Biochemist: The target is the archaeal signal recognition particle 19 kDa protein: MKETRAYLIYPEYFDKNLPRSKGRKVPLSKCVKNPKLRELELAAKKLGLSVQVQKRNHHPANWFRQRGRLFIPNARVSATKRTVIKKIAKVLPAARKILAREKAQKRLKEKRKRKDTEKYLEKVLKGK

The starting binder is a nanobody, numbered sequentially along its chain: QVQLQESGGGLVQAGGSLRLSCAASGNISSIYLVGWYRQAPGKERELVASILPDGYTDYADSVKGRFTISRDNAKNTVYLQMNSLKPEDTAVYYCAAVRDDDGDVIYYRPSEYNYWGQGTQVTVSS

Co-folded model of the target and the binder:
């Protein structure tokens, strides 16, 4: 007999632009604008949760936005869904900041790589 | 106050197929997760498959690829299509349902299910 549950967690739960009737499950003061599935994934992972991303499964009240969901297969029965949602909401702004920094660092590395390739090609074409 | 009624059980040869049905009646708007359990003689009930209202499905490893759970909301009925049946699949099969408390939760413990059918016998002969 399993001492666990599985939880489905939607970005809509944390969306500042949605009323509760459209899927929001936390107070507006604890929400973010346009929460992204990747941000939820990182937040859940930072909380030590086993998580699977399900990009093709959408919140029923907002299916046309195609925002996906998280699947948490091994949630302990002692960690209620309400508690898990609250913890994710708390970490979500930090997860957003981390992903923004990683994206900026990746762009900088790509710019350097392109510039180095351009300098190499310039030398080859002009010297030959 | 929900009533669940299973049907479709019977005797089948190994390799054969059966389709179980679970018809729900009463206050069915309160039902969220629906699952199929089975119990072989001398064994505990085990979860076979479950389905959420949005169509998300989960399966026991022993039946993946052979069994398919589905629902017909118009008929308030959940189905279990059982293919490539083995003698090990012999059991009483029960339909069970969870009341809509938190939404979007999959429960594995039988004690967390609020409603149960009476069961239907499936016997797979070699």
């Amino acid at each position: 007999m399993k001492e666990t549950r599985a939880y489905l967690i939607y970005p809509e739960y944390f969306d500042k632009n949605l009323p509760r009737s459209k899927g929001r499950k936390v107070p507006l003061s604890k929400c973010v604008k346009n929460p992204k599935l990747r941000e939820l994934e990182l937040a859940a992972k930072k909380l030590g949760l086993s998580v699977q991303v399900q990009k093709r499964n959408h919140h029923p009240a907002n299916w046309f936005r195609q925002r996906g969901r998280l699947f948490i297969p091994n949630a302990r029965v002692s960690a209620t869904k309400r508690t898990v949602i609250k913890k994710i909401a708390k970490v979500l702004p930090a997860a957003r900041k981390i992903l923004a920094r990683e994206k900026a660092q990746k762009r900088l590395k790509e710019k350097r790589k392109r510039k180095d390739t351009e300098k190499y090609l310039e030398k080859v074409l002009k010297g030959k | 106050q929900v009533q669940l009624q299973e049907s479709g059980g019977g005797l089948v040869q190994a390799g054969g197929s059966l389709r179980l049905s679970c018809a729900a009646s009463g206050n069915i708007s309160s039902i969220y997760l629906v699952g199929w359990y089975r119990q072989a003689p001398g064994k505990e009930r085990e979860l076979v498959a479950s389905i959420l209202p949005d169509g998300y499905t989960d399966y026991a490893d022993s039946v993946k690829g052979r069994f398919t759970i589905s629902r017909d909301n118009a008929k308030n009925t959940v189905y279990l299509q059982m293919n490539s049946l083995k003698p090990e699949d012999t059991a009483v099969y029960y339909c069970a349902a969870v009341r809509d408390d938190d939404g979007d939760v999959i429960y594995y413990r039988p004690s967390e299910y609020n409603y149960w059918g009476q069961g239907t016998q499936v016997t797979v002969s070699s």

Where do they meet?

Structural biologist: The binder's CDR3 runs along the target strand from Arg5 to Leu8 and reaches Lys81 on a target helix. CDR2 sits by target Leu8, Tyr10 and Arg69. All structures and binding effects here are predicted by computation, not measured.

Biochemist: What does Gly103 to Glu in CDR3 do?

Structural biologist: It comes out ahead in the prediction and becomes the baseline, the design that further mutations build on. Position 103 keeps its backbone hydrogen bond to target Lys81. Elsewhere, binder Asp102 gains a salt bridge and a backbone hydrogen bond to target Lys25, and binder Asp54 switches its hydrogen bond from target Tyr10 to Asn57. Binder Leu52 and Tyr56 lose their packing against target Leu8 and Arg69, respectively. The benefit may come from this rearrangement, since the glutamate adds no contact itself.

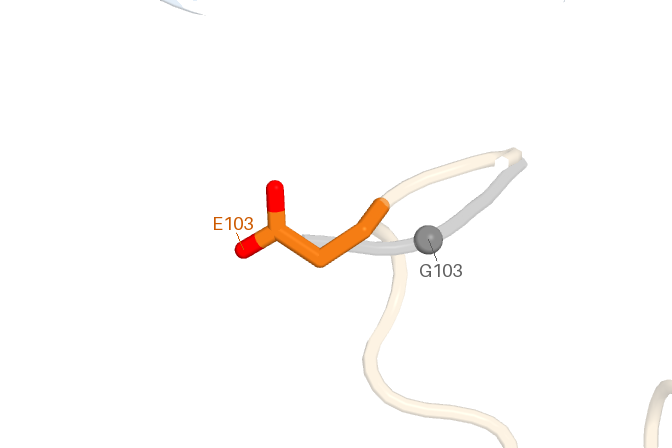
Gly103 to Glu, with the old residue gray and the new one orange; target residues, blue in close-ups, are too distant to appear here. These views use one predicted model apiece and draw its polar contacts as dashes; a bond that most other predictions lack is treated as absent in the text.

Biochemist: And Tyr56 to Pro in CDR2?

Structural biologist: That variant is strongly disfavored by the calculation. In the baseline, the tyrosine hydrogen-bonds to target Gln54 and rests against both it and Phe71. With proline, no reliable binding arrangement emerges, probably because it cannot supply those contacts and also constrains the backbone.

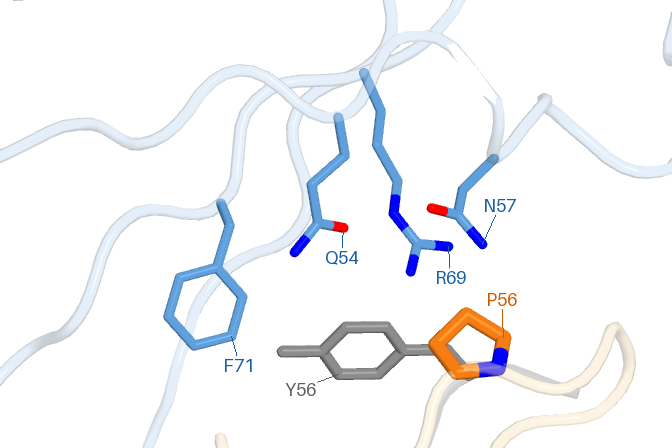
Tyr56 to Pro, laid onto the baseline pose beside target Gln54 and Phe71.

Biochemist: What about Asp54 to Tyr in the same loop?

Structural biologist: It is expected to reduce affinity sharply. The aspartate forms a salt bridge with target Arg69 and a hydrogen bond with Asn57. Tyrosine removes the charge and adds bulk, which may be why the binder's placement becomes uncertain.

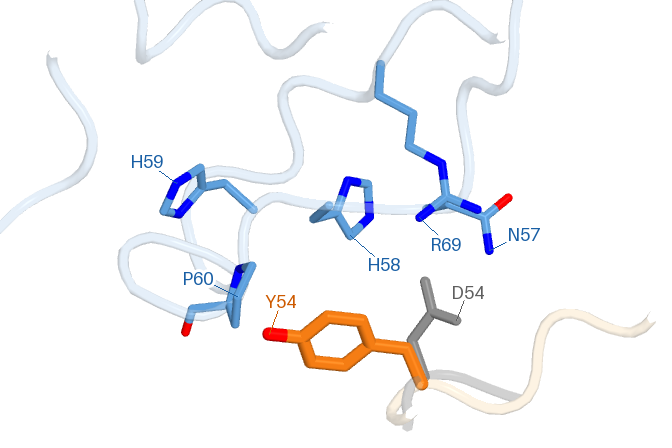
Asp54 to Tyr, overlaid on the baseline pose near target Asn57, His59 and Arg69.

Biochemist: How does Leu52 to Phe, also in CDR2, fare?

Structural biologist: It comes out far behind in the prediction, with no dependable model of the complex. The leucine only grazes target Leu8 and Arg69, so lost contacts explain little. Perhaps there is no room for a rigid ring.

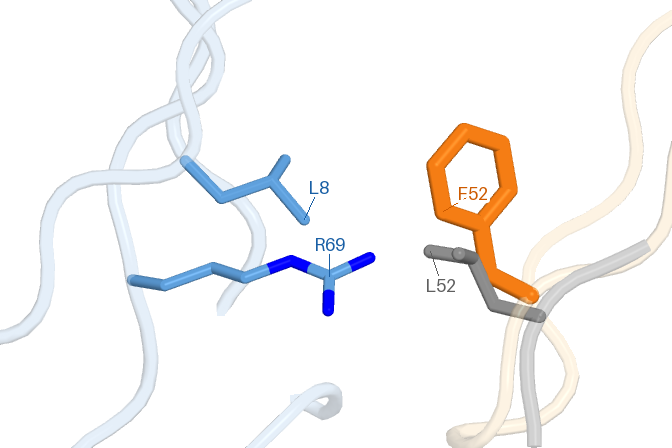
Leu52 to Phe, placed on the baseline pose with target Leu8 and Arg69.

Biochemist: Back in CDR3, what happens with Asp104 to Thr?

Structural biologist: This is computed to be highly unfavorable. The aspartate pairs backbone to backbone with target Leu8, lies against Tyr10, hydrogen-bonds to Tyr13 and makes a backbone hydrogen bond to Lys81. The variant cannot be placed with confidence. Threonine, uncharged and branched close to the backbone, probably fits this network poorly.

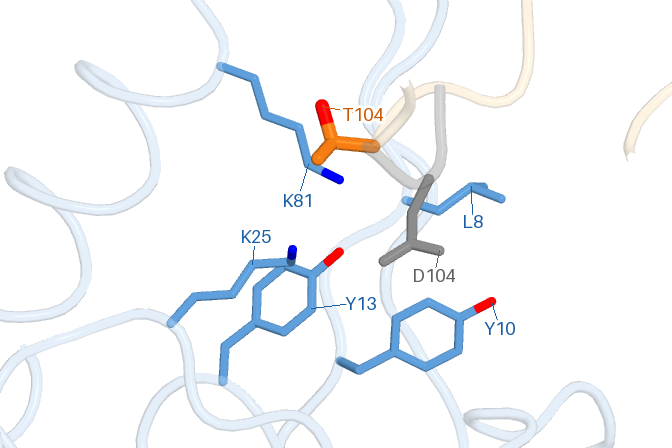
Asp104 to Thr, superimposed on the baseline pose among target Leu8, Tyr10, Tyr13 and Lys81.

Biochemist: And Tyr108 to Asp, further along CDR3?

Structural biologist: The calculation heavily disfavors it and finds no convincing pose. The tyrosine lies across target Glu3, Thr4, Arg5 and Ala6, its backbone bonded to that of Thr4. Aspartate offers much less surface and may be repelled by target Glu3.

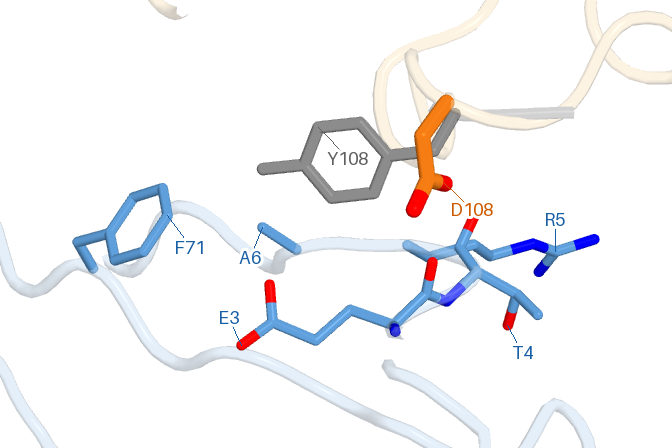
Tyr108 to Asp, laid onto the baseline pose along target Glu3 through Ala6.

Biochemist: What does Ile106 to Met do?

Structural biologist: A large reduction in affinity is expected. This CDR3 isoleucine pairs its backbone with target Ala6 and nestles against Leu8 and Phe71. Methionine is also hydrophobic, yet leaves the binding mode unresolved. Isoleucine's branched shape, which suits extended strands, may matter here.

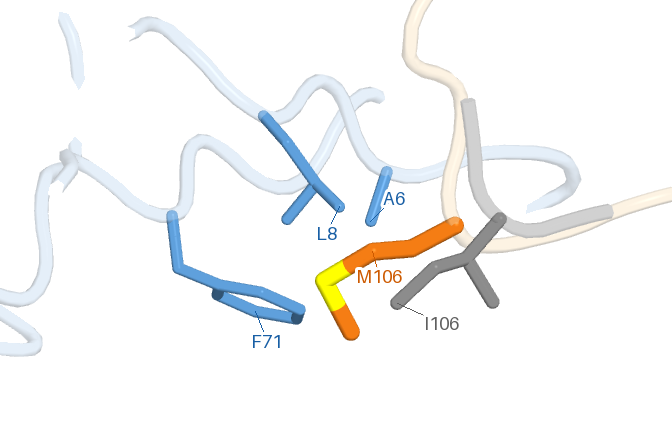
Ile106 to Met, overlaid on the baseline pose with target Ala6, Leu8 and Phe71.

Biochemist: Returning to CDR2, how about Tyr56 to Arg?

Structural biologist: It falls far behind in the prediction and yields no trustworthy complex. Arginine can donate hydrogen bonds, but presumably cannot replace the ring against target Gln54 and Phe71. Together with proline, this suggests a preference for tyrosine's aromatic shape.

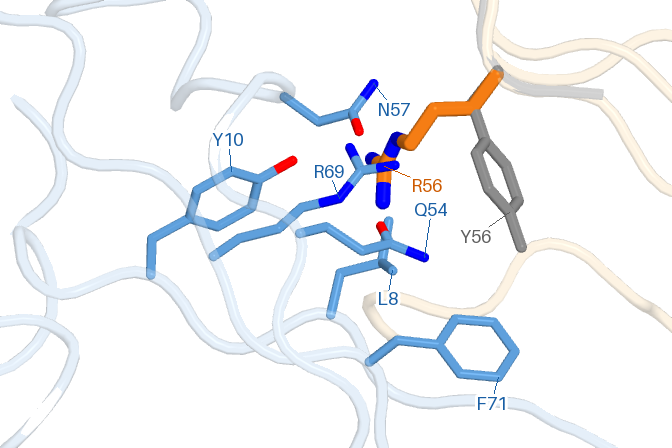
Tyr56 to Arg, placed on the baseline pose near target Gln54, Arg69 and Phe71.

Biochemist: What about Arg109 to Phe in CDR3?

Structural biologist: It is computed to be very unfavorable. The arginine simply leans on target Thr4, yet with phenylalanine the binder has no well-defined position. That modest contact does not account for so large an effect.

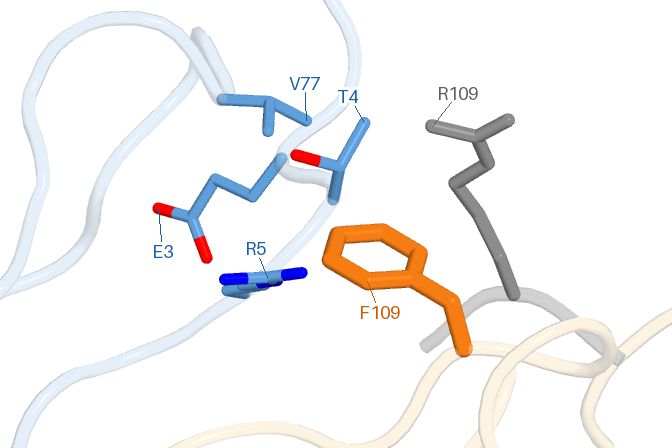
Arg109 to Phe, superimposed on the baseline pose near target Thr4 and Val77.

Biochemist: And Tyr107 to Gly in that loop?

Structural biologist: The calculation strongly disfavors it. The tyrosine lies against target Arg5, whereas the glycine variant has no credible docking arrangement. Removing the side chain takes away that packing surface and probably loosens the loop.

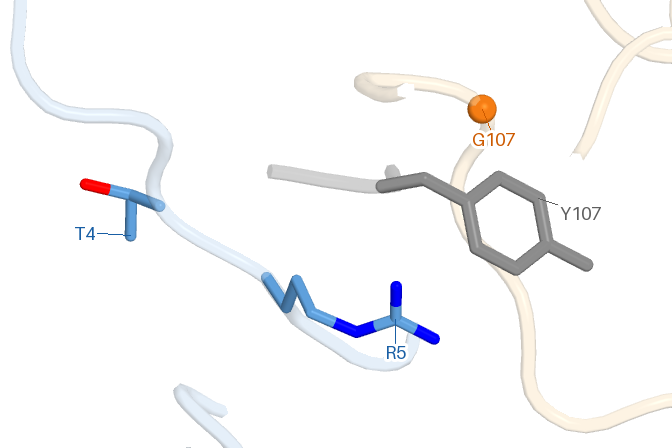
Tyr107 to Gly, with target Thr4 and Arg5.

Biochemist: How does Glu112 to Trp, late in CDR3, compare?

Structural biologist: It comes out behind in the prediction. The glutamate forms a salt bridge with target Arg5, while tryptophan only brushes that residue. The added bulk apparently does not make up for the lost charge pair.

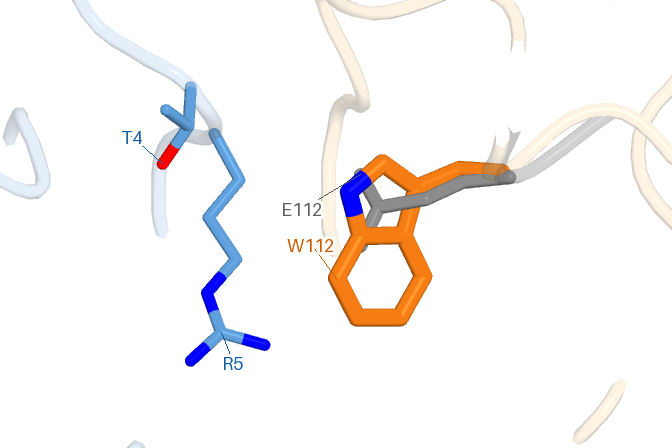
Glu112 to Trp, beside target Thr4 and Arg5.

Biochemist: What happens with Asp104 to Leu?

Structural biologist: It is expected to reduce affinity greatly, and no clear pose results. Leucine roughly resembles aspartate in shape, but its side chain cannot hydrogen-bond to target Tyr13. Taken with threonine, this points to a need for the carboxylate.

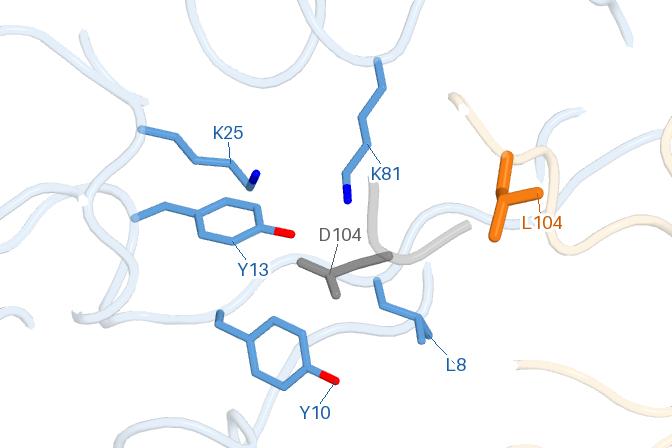
Asp104 to Leu, laid onto the baseline pose among target Tyr10, Tyr13, Lys25 and Lys81.

Biochemist: And Ile106 to Ser?

Structural biologist: The prediction puts it far behind, without a reliable bound structure. Small, polar serine is probably a poor partner for target Leu8 and Phe71. Given the methionine result, the position seems to need both hydrophobicity and a particular shape.

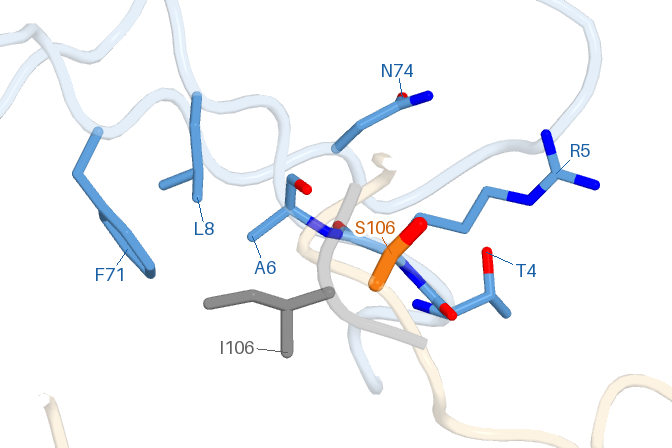
Ile106 to Ser, overlaid on the baseline pose near target Ala6, Leu8 and Phe71.

Biochemist: What does Arg109 to His give?

Structural biologist: A variant computed to be highly unfavorable, whose placement is in doubt. Neither histidine nor phenylalanine substitutes for the arginine beside target Thr4. Its length, flexibility or charge may matter, but the contacts do not settle why.

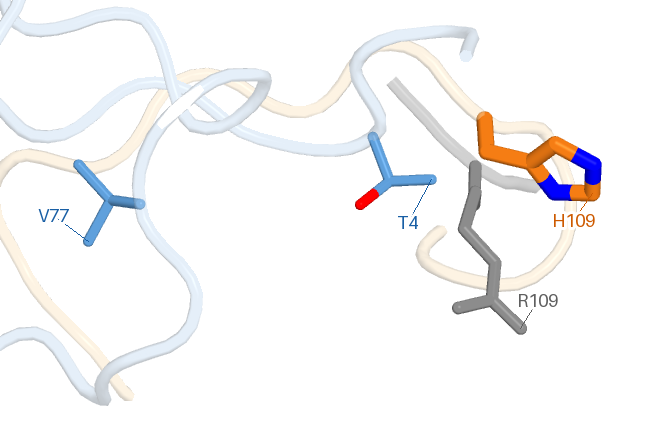
Arg109 to His, with target Thr4 and Val77.

Biochemist: How about Val105 to Tyr, in the middle of CDR3?

Structural biologist: It is disfavored by the calculation. Valine sits against target Arg5 and Tyr7; tyrosine keeps both contacts and also reaches Lys81. The contacts therefore do not explain the setback, though valine may better support the strand pairing on either side.

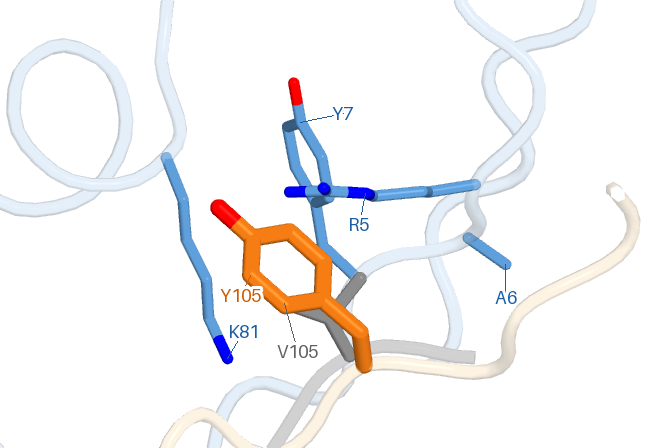
Val105 to Tyr, among target Arg5, Tyr7 and Lys81.

Biochemist: And Asp102 to Lys, earlier in CDR3?

Structural biologist: It is expected to enhance affinity, and joins Glu103 in the new baseline. The backbone hydrogen bond to target Lys25 remains, while the salt bridge to it disappears. That bridge seems dispensable, but the contacts do not reveal why a lysine is favored near another positive charge.

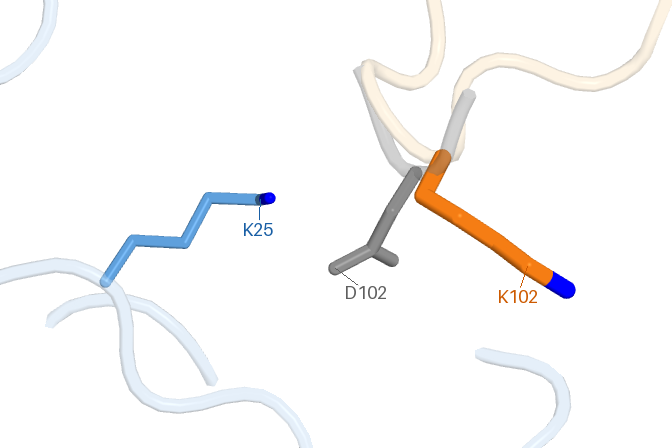
Asp102 to Lys, beside target Lys25.

Biochemist: On that baseline, what does Tyr108 to Trp do?

Structural biologist: It is computed to be unfavorable. Tryptophan retains the backbone bond with target Thr4 and the packing along Glu3 through Arg5, but loses contact with Ala6. An aromatic replacement seems better tolerated than aspartate, with tyrosine fitting best.

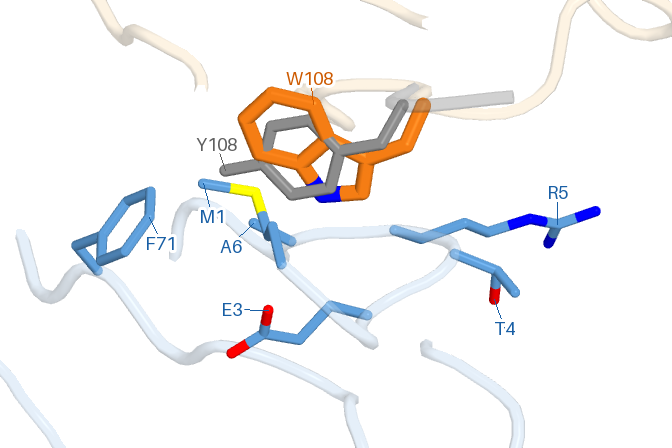
Tyr108 to Trp, along target Glu3, Thr4, Arg5 and Ala6.

Biochemist: Which design is best overall?

Structural biologist: The one carrying Gly103 to Glu and Asp102 to Lys. It comes out far ahead of the start in the prediction, with moderate confidence in its modelled interface. Its sequence is: QVQLQESGGGLVQAGGSLRLSCAASGNISSIYLVGWYRQAPGKERELVASILPDGYTDYADSVKGRFTISRDNAKNTVYLQMNSLKPEDTAVYYCAAVRDDKEDVIYYRPSEYNYWGQGTQVTVSS

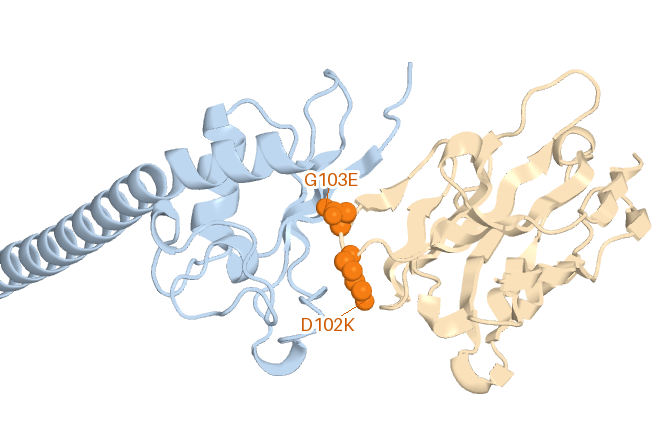
The whole final complex, with the target pale blue, the binder pale orange, and binder Lys102 and Glu103 as orange spheres.

Biochemist: So what does this target want from a binder?

Structural biologist: The predictions favor a CDR3 whose backbone pairs with target Leu8, Ala6 and Thr4 through binder Asp104, Ile106 and Tyr108: a carboxylate, a branched hydrophobic side chain and an aromatic ring. Around these, they favor compact Val105, aromatic Tyr107 and acidic Glu112 against target Arg5, and binder Arg109 beside target Thr4. Binder positions 102 and 103, which make backbone hydrogen bonds, accept change, with lysine and glutamate preferred, respectively.

In CDR2, the predictions favor acidic Asp54 facing target Arg69, aromatic Tyr56 against target Gln54 and Phe71, and leucine at binder position 52. They argue against removing the interface tyrosines, replacing Asp104 or Ile106 even with residues of similar size, or introducing aromatic rings at binder positions 52, 54, 105, 109 and 112.